Our target is a CopG family transcriptional regulator from the Parcubacteria group, or possibly one domain of it.

Here is its sequence: MDKVHLATITILIKDRQSHAKDVNQLLTDNGHLIMARLGVNVQKSCVEHCTGLITIAVEATATEISRLTKELDDLYGIVAKSSVVTD

We start from this nanobody, numbered sequentially rather than by an antibody scheme: EVQLVESGGGLVQAGGSLGLSCSASGLTFSLYNMGWYRQAPGKQREFVARIEYNGAIWYADTVKGRFTISRDNAKNTVYLQMNSLKPEDTAVYYCSSYRLGSYAYWGQGTLVTVSS

Modelled complex:
């Protein structure tokens, strides 16, 4: 039995010019789980090889949260970590 | 005990249509989000469509414009109308229910085969 939770997934993109497309595709494919998305440029004046940070809020089962987090974290140049905020 | 039972699966030619239904018992249906997922042989289960308790609807890009999800709270039933079917739609289709703070539930699935 797999409970439905609220969670955030924080996604670090080590070179957003090169790697953001793969992240965006995964987020689109899982859009039914995502309630909100916030993206920021970590290095405001950066022109290449720039770090990006995306935080998404999700409503999903623990299994779905773990799966999506692992799929993101497995992408080259990507670190993803989740935080479940409901019991 | 929560039970979800899918029906309506079968063999259909490409370009055809098929309607699936899922009957739910053991839950207060009007409070639950309902969804359809599918799993083709050798592939992971993928999202197809979701209809929330308040009527909000979401579709996977691969089925948008061809599939329609609906629900009837008086009959505790969620439906998936599948039009313009393609061989790529061949899969076992699963009904799901879930609500924040409770468990997700799954049916046993119904096979849809689309021939060319």
């Amino acid at each position: 039995m797999d409970k439905v939770h609220l969670a955030t997934i924080t996604i670090l993109i080590k070179d957003r010019q090169s790697h953001a497309k793969d992240v965006n595709q995964l987020l689109t494919d899982n859009g039914h789980l995502i309630m909100a998305r916030l993206g920021v440029n970590v290095q405001k004046s950066c022109v290449e090889h720039c770090t990006g940070l995306i935080t998404i809020a999700v409503e999903a089962t623990a299994t779905e949260i773990s799966r999506l987090t692992k799929e993101l974290d497995d992408l080259y140049g990507i670190v993803a970590k989740s935080s479940v905020v409901t019991d | 005990e929560v039970q979800l039972v899918e029906s309506g699966g079968g063999l259909v030619q490409a370009g055809g249509s098929l309607g699936l239904s899922c009957s739910a018992s053991g839950l207060t249906f009007s409070l639950y989000n309902m969804g359809w997922y599918r799993q083709a042989p050798g592939k992971q289960r993928e999202f197809v469509a979701r209809i929330e308790y308040n009527g909000a609807i979401w579709y996977a890009d691969t089925v948008k414009g061809r599939f329609t999800i609906s629900r009837d709270n008086a009959k505790n039933t969620v439906y998936l109308q599948m039009n313009s079917l393609k061989p790529e739609d061949t899969a076992v289709y699963y009904c799901s229910s879930y609500r924040l703070g409770s468990y997700a539930y799954w049916g046993q699935g119904t096979l849809v085969t689309v021939s060319s």

The site has two neighbouring parts. The nanobody's CDR3 lies along the target's N-terminal stretch, Met1 to Leu6, near the target's Glu59 and Glu64. CDR2 and the adjoining framework face a target helix that includes Thr28, Gly31 and His32. Every structure and binding effect I describe is computed, not measured.

We begin with S102L, a variant predicted to associate with the target less readily than the starting nanobody, our running best for now. Ser102, in CDR3, forms a backbone-to-backbone hydrogen bond with the target's Val4. With leucine there, the model cannot place the binder reliably, so there are no new contacts to explain the loss.

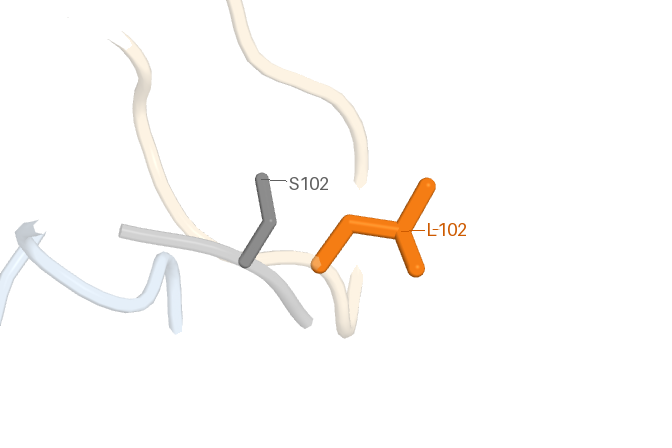
The S102L edit, with the old side chain gray and the new one orange; target residues, blue in these close-ups, are too distant to be drawn here. Only one of the repeated predictions is pictured each time, with dashes for its possible hydrogen bonds; the discussion ignores those that don't recur across predictions.

Were the binder to take on R50N+E52R, the predicted result would be better binding. In CDR2, Arg50 hydrogen bonds to the backbone of the target's His32, whereas Asn50 rests against that residue. Glu52 has no stable partner, but Arg52 forms a salt bridge with the target's Glu59. The binder's Trp58 also reaches the target's Thr28, while its Leu100 leaves Val4 and Glu59. The charge reversal is a plausible cause, though the edits arrive together. This becomes the running best.

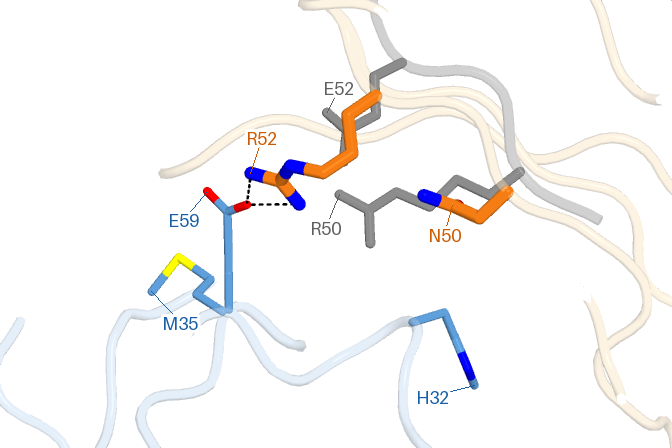
R50N+E52R beside the target's His32, Met35 and Glu59.

Grafting Y98R onto the running best improves its modelled grip on the target. Tyr98, in CDR3, leans on the target's Val4. Arginine keeps that contact and adds a salt bridge with the target's Glu64. It seems to do double duty, with a hydrocarbon stem for the valine and a charged tip for the glutamate. We carry it forward.

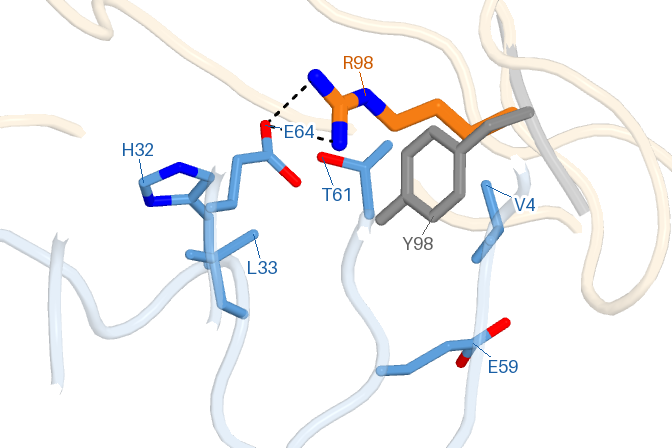
Y98R among target residues including Val4, Glu59 and Glu64.

The A104V variant is predicted to associate more readily than the running best. Ala104, in CDR3, has a backbone hydrogen bond with the target's Asp2, while valine only grazes the target's Asp2, Val4 and Thr61. Elsewhere, Asn33 in CDR1 gains a hydrogen bond to the target's Glu59. That may help, but the contacts do not clearly account for the gain. Val104 joins the running best.

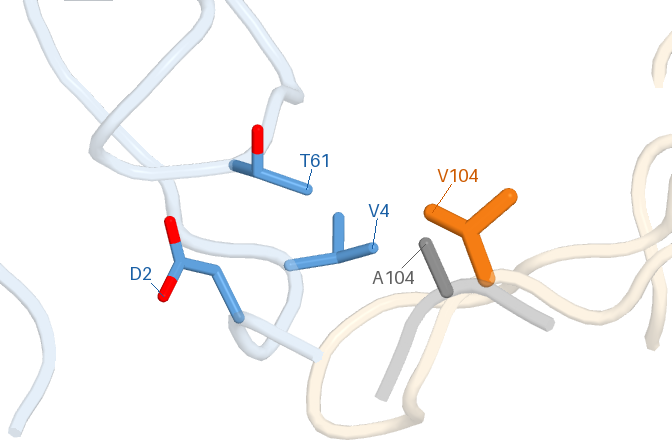
A104V with the target's Asp2, Val4 and Thr61.

With L100I, we would expect essentially no change in binding. Leu100, in CDR3, sits against the target's His5 and Leu6. Isoleucine keeps Leu6, gives up His5, and picks up Glu59 through both packing and a backbone hydrogen bond. It looks like an even trade between similar hydrophobic side chains, and we keep leucine.

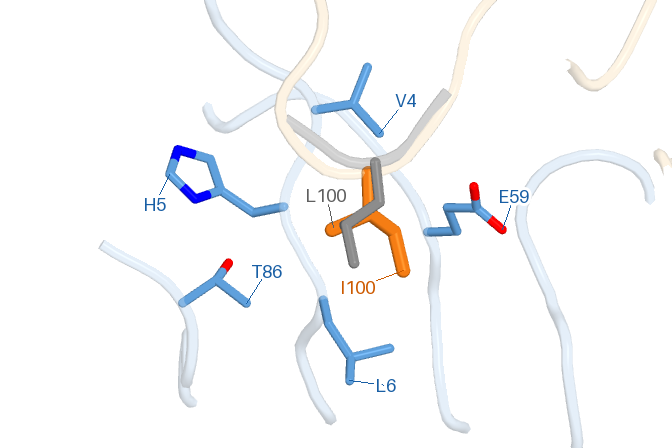
L100I near target residues including His5, Leu6 and Glu59.

Adding W58T loosens the predicted grip. Trp58, in CDR2, covers the target's Thr28, Gly31 and His32 and hydrogen bonds to the backbone of Thr28. Threonine reaches only Gly31 and His32, and the framework's Asp61 loses its hydrogen bond to the target's Gln25. The binder's Val104 gains a backbone bond to the target's Asp2, but a small side chain probably leaves too much helix uncovered. Tryptophan stays.

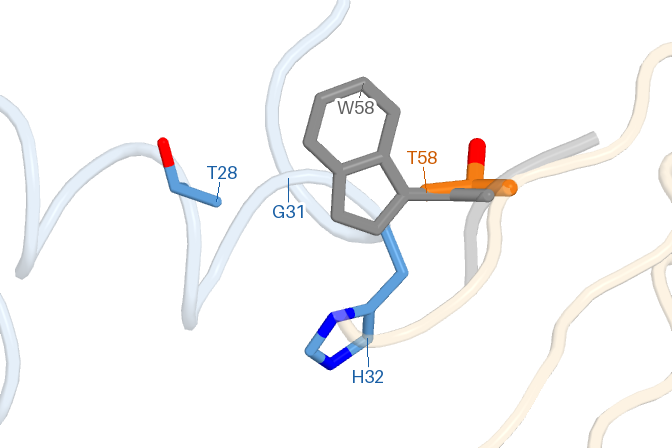
W58T facing the target's Thr28, Gly31 and His32.

In the model, the Y103F variant binds about as readily as the running best. Either ring at this CDR3 position lies against the target's Met1 and Lys3, which suggests that the tyrosine hydroxyl contributes little. We stay with tyrosine.

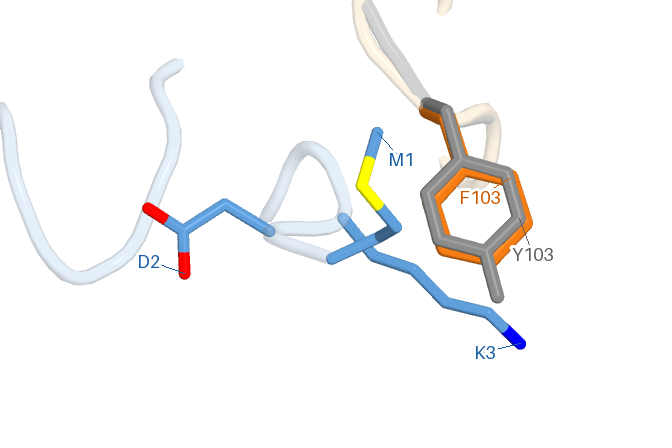
Y103F alongside the target's Met1, Asp2 and Lys3.

If the binder takes on L100I+S102A, computed binding is about unchanged. This time Ile100 exchanges the target's His5 and Leu6 for Glu59, and Ala102 keeps serine's backbone bond with the target's Val4. The binder's Arg52 and Val104 gain bonds to the target backbone at His32 and Asp2, while its Asp61 loses Gln25. Since L100I alone is also neutral, the serine hydroxyl appears dispensable. Neither edit is kept.

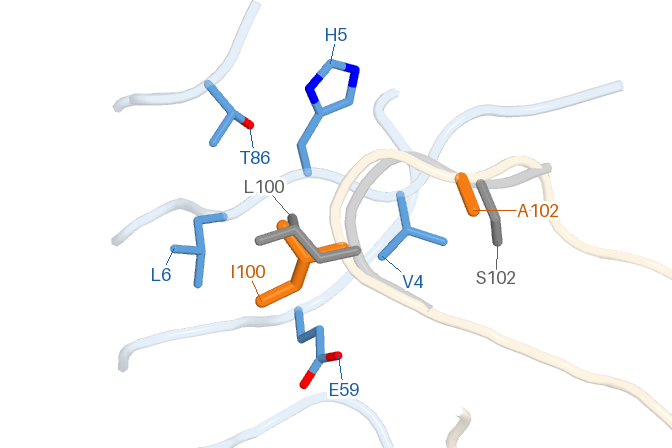
L100I+S102A with target residues including Val4, His5, Leu6 and Glu59.

Grafting on R99I+S102W weakens the modelled hold. In CDR3, position 99 only brushes the target's Val4, whether arginine or isoleucine, and Trp102 retains the backbone bond to it. The binder's Leu100 and Val104 even gain contacts, so the contacts do not explain this loss. Bulk at 102 or the missing charge at 99 could be responsible, and we leave both edits behind.

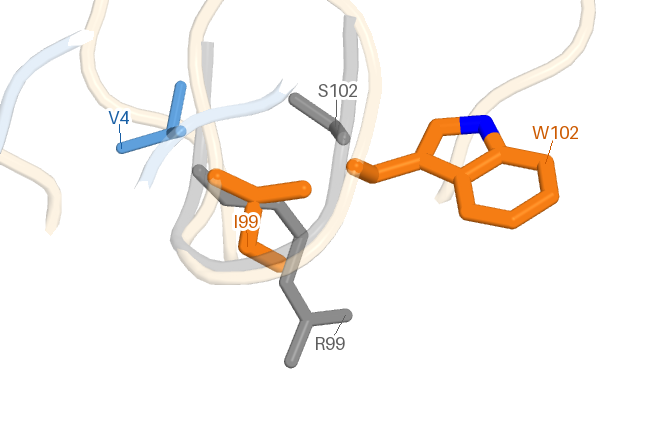
R99I+S102W next to the target's Val4.

The R98K variant is expected to associate less readily than the running best. Like arginine, lysine contacts the target's Val4 and forms a salt bridge with Glu64, and the binder's Val104 gains its backbone bond to Asp2. The pairings alone do not explain the drop. Perhaps arginine's broad, flat guanidinium group fits here better than a compact amine, so charge is only part of the story. Arginine stays.

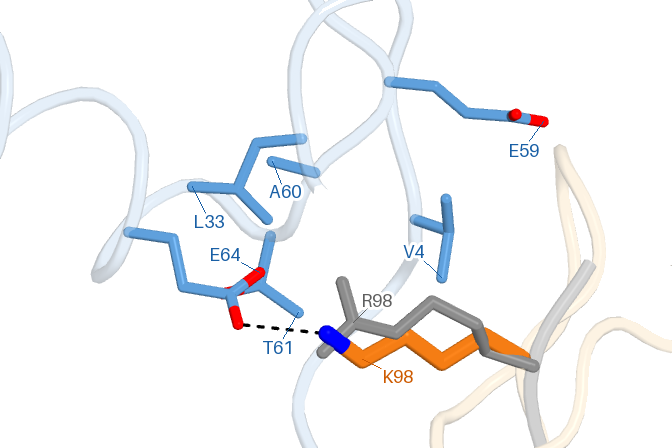
R98K among target residues including Val4, Thr61 and Glu64.

Were we to introduce R98I+G101N, the predicted result would be a large loss of binding. Ile98 still meets the target's Val4 but cannot pair with Glu64. In CDR3, Asn101 preserves glycine's backbone bond to Val4, while in CDR2, Asn50 slips off the target's His32. The missing salt bridge is a likely contributor, though this design cannot separate the edits. We keep neither.

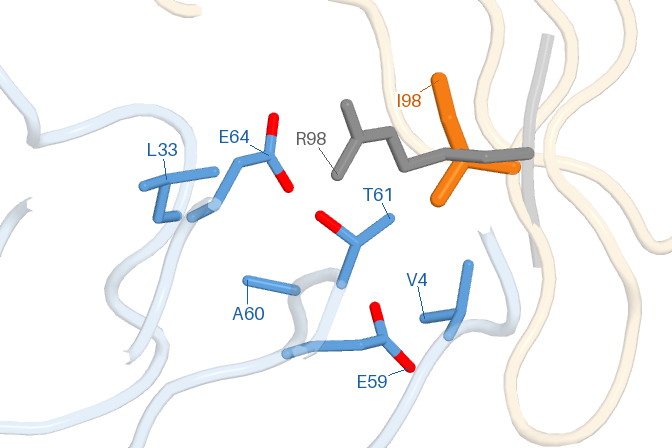
The R98I edit of this design, with target residues including Val4 and Glu64.

Putting R98Q into the running best greatly loosens its computed grip. Glutamine is long and polar but uncharged, so the salt bridge to the target's Glu64 goes, and contact with Val4 becomes marginal. The binder's Asn50 and Asp61 also lose the target's His32 and Gln25. Polarity apparently cannot stand in for charge, and the edit is dropped.

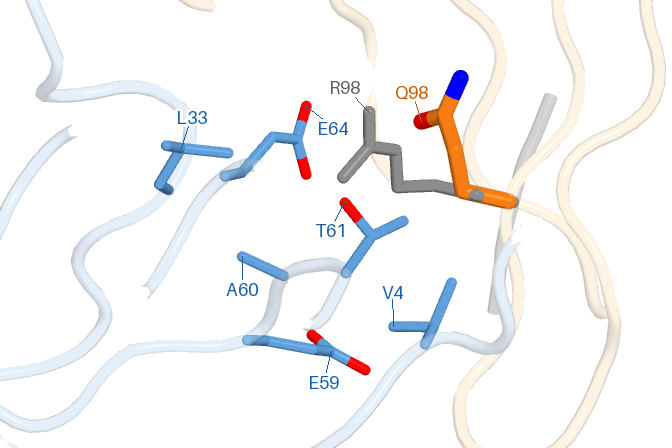
R98Q with target residues including Val4, Glu59 and Glu64.

The R98S variant is predicted to associate far less readily than the running best. Serine is too short to do more than skim the target's Val4, and it has no charge to offer Glu64. The binder's Tyr105 gains contact with the target's Met1, and Val104 bonds to Asp2, but these evidently do not compensate. Again we keep arginine.

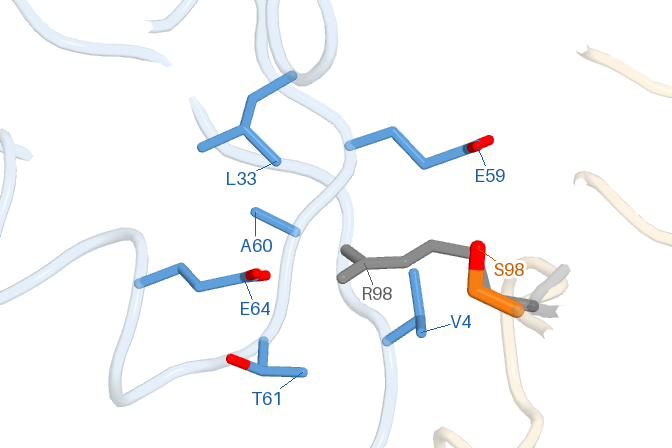
R98S with target residues including Val4, Thr61 and Glu64.

With R52N, we would expect a loss of binding. Arg52's salt bridge to the target's Glu59 gives way to an asparagine with no lasting contact. The binder's Asn50 and Trp58 also lose the target's His32 and Thr28, suggesting that arginine helps seat CDR2 against the helix. This single edit supports a role for Arg52 in the earlier paired gain, and we retain it.

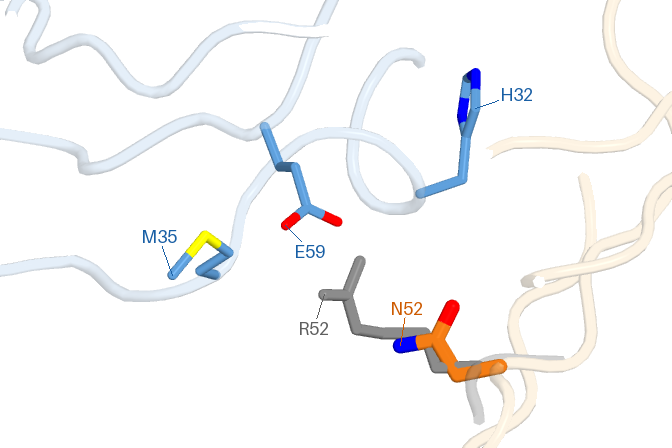
R52N beside the target's His32, Met35 and Glu59.

Grafting on R98Y+S102R slackens the predicted grip. Tyrosine restores the original contact with the target's Val4, without the salt bridge to Glu64. Arg102 keeps the backbone bond to Val4, but its positive charge finds no partner. I infer that a charge needs the right placement to help. The running best stands.

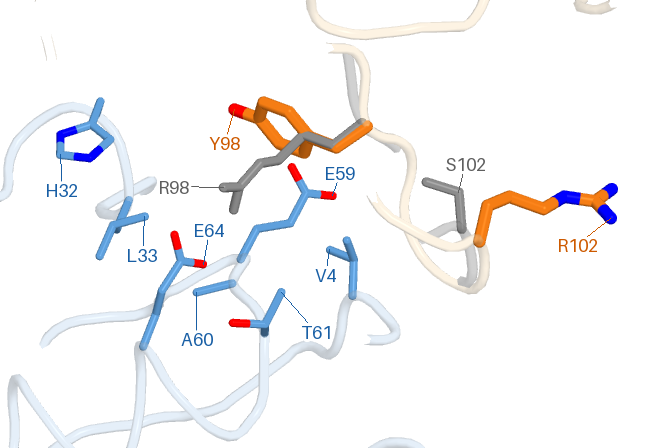
R98Y+S102R among target residues including Val4, His32 and Glu64.

In the model, the R52E+R98Y variant associates much less readily than the running best. Both positions revert to their starting residues. Tyr98 keeps the target's Val4 but loses Glu64, and Glu52 puts a negative charge near the target's Glu59, where it probably repels. The binder's Asn50, Trp58 and Asp61 also lose interactions with the helix. We discard the pair.

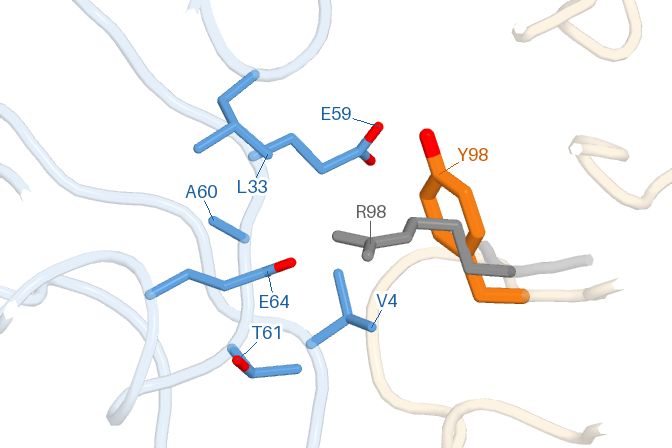
The R98Y edit of this design, with target residues including Val4, Glu59 and Glu64.

Should the binder take on R52K+R98L, the computed result is a large loss of binding. Lys52 is still positive, yet it hydrogen bonds to the backbone of the target's His32 instead of pairing with Glu59. Leu98 contacts Val4 but offers nothing to Glu64, and the binder's Trp58 leaves the target's Thr28. Losing the salt bridges probably matters, though we cannot divide the cost between the edits. Neither is kept.

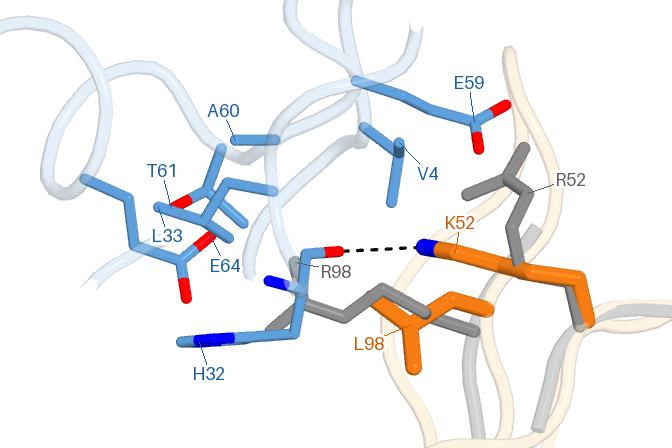
R52K+R98L among target residues including Val4, His32, Glu59 and Glu64.

Adding W58L to the running best loosens its modelled hold. Leucine, like threonine, retains the target's Gly31 and His32 but loses both the packing and the hydrogen bond at Thr28. The binder's Tyr37 takes up contact with His32 as Asn50 leaves it. Its Asp61 loses the bond to the target's Gln25, but also moves away from the like-charged Asp29. Hydrophobicity alone seems insufficient without tryptophan's reach and ring NH, so tryptophan stays.

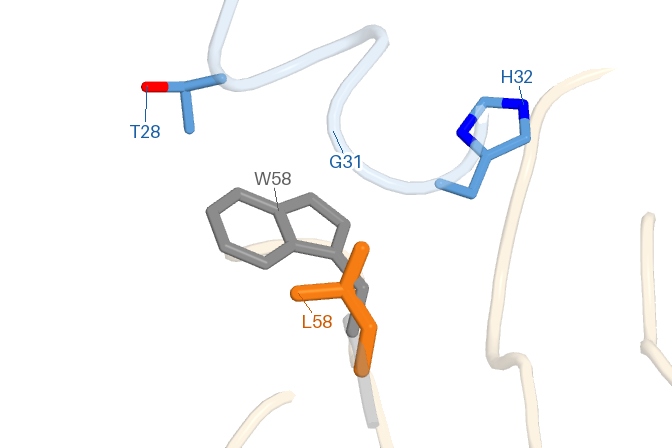
W58L facing the target's Thr28, Gly31 and His32.

The best design overall therefore carries R50N+E52R+Y98R+A104V. Its modelled interface is confident, and its predicted binding is far better than the starting nanobody's.

Here is its sequence: EVQLVESGGGLVQAGGSLGLSCSASGLTFSLYNMGWYRQAPGKQREFVANIRYNGAIWYADTVKGRFTISRDNAKNTVYLQMNSLKPEDTAVYYCSSRRLGSYVYWGQGTLVTVSS

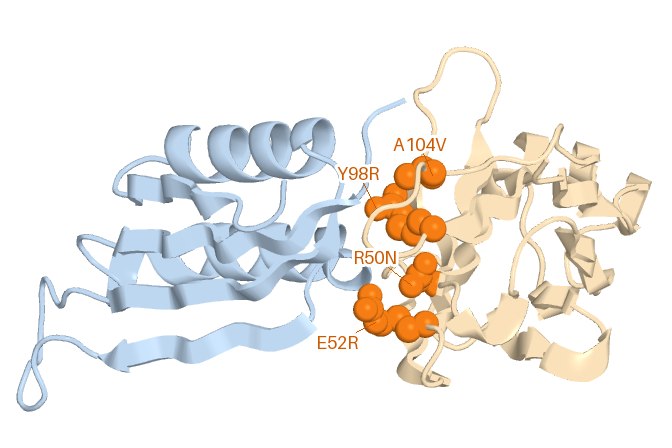
The whole final complex, with the target pale blue, the binder pale orange and the side chains that differ from the start as orange spheres.

So what does this target want from a binder? The predictions favor arginine at binder positions 52 and 98, pairing with the target's Glu59 and Glu64, with Arg98 also lying against Val4. They favor tryptophan at 58 to span the target's helix from Thr28 to His32, with the binder's Phe47 and Asn50 alongside, although Asn50 is never tested alone.

Along the target's N-terminal stretch, they favor a CDR3 whose backbone at 101 and 102 hydrogen bonds to Val4. Leucine or isoleucine serves at 100, tyrosine or phenylalanine at 103, and valine does better than alanine at 104. Serine or alanine is the safer choice at 102, since every design with something bulkier fares worse, though usually with a second edit present.

The things to avoid, by these predictions, are an acidic or short neutral residue at 52, a smaller side chain at 58, and any of the tested replacements for arginine at 98, where even lysine falls short and uncharged residues cost the most.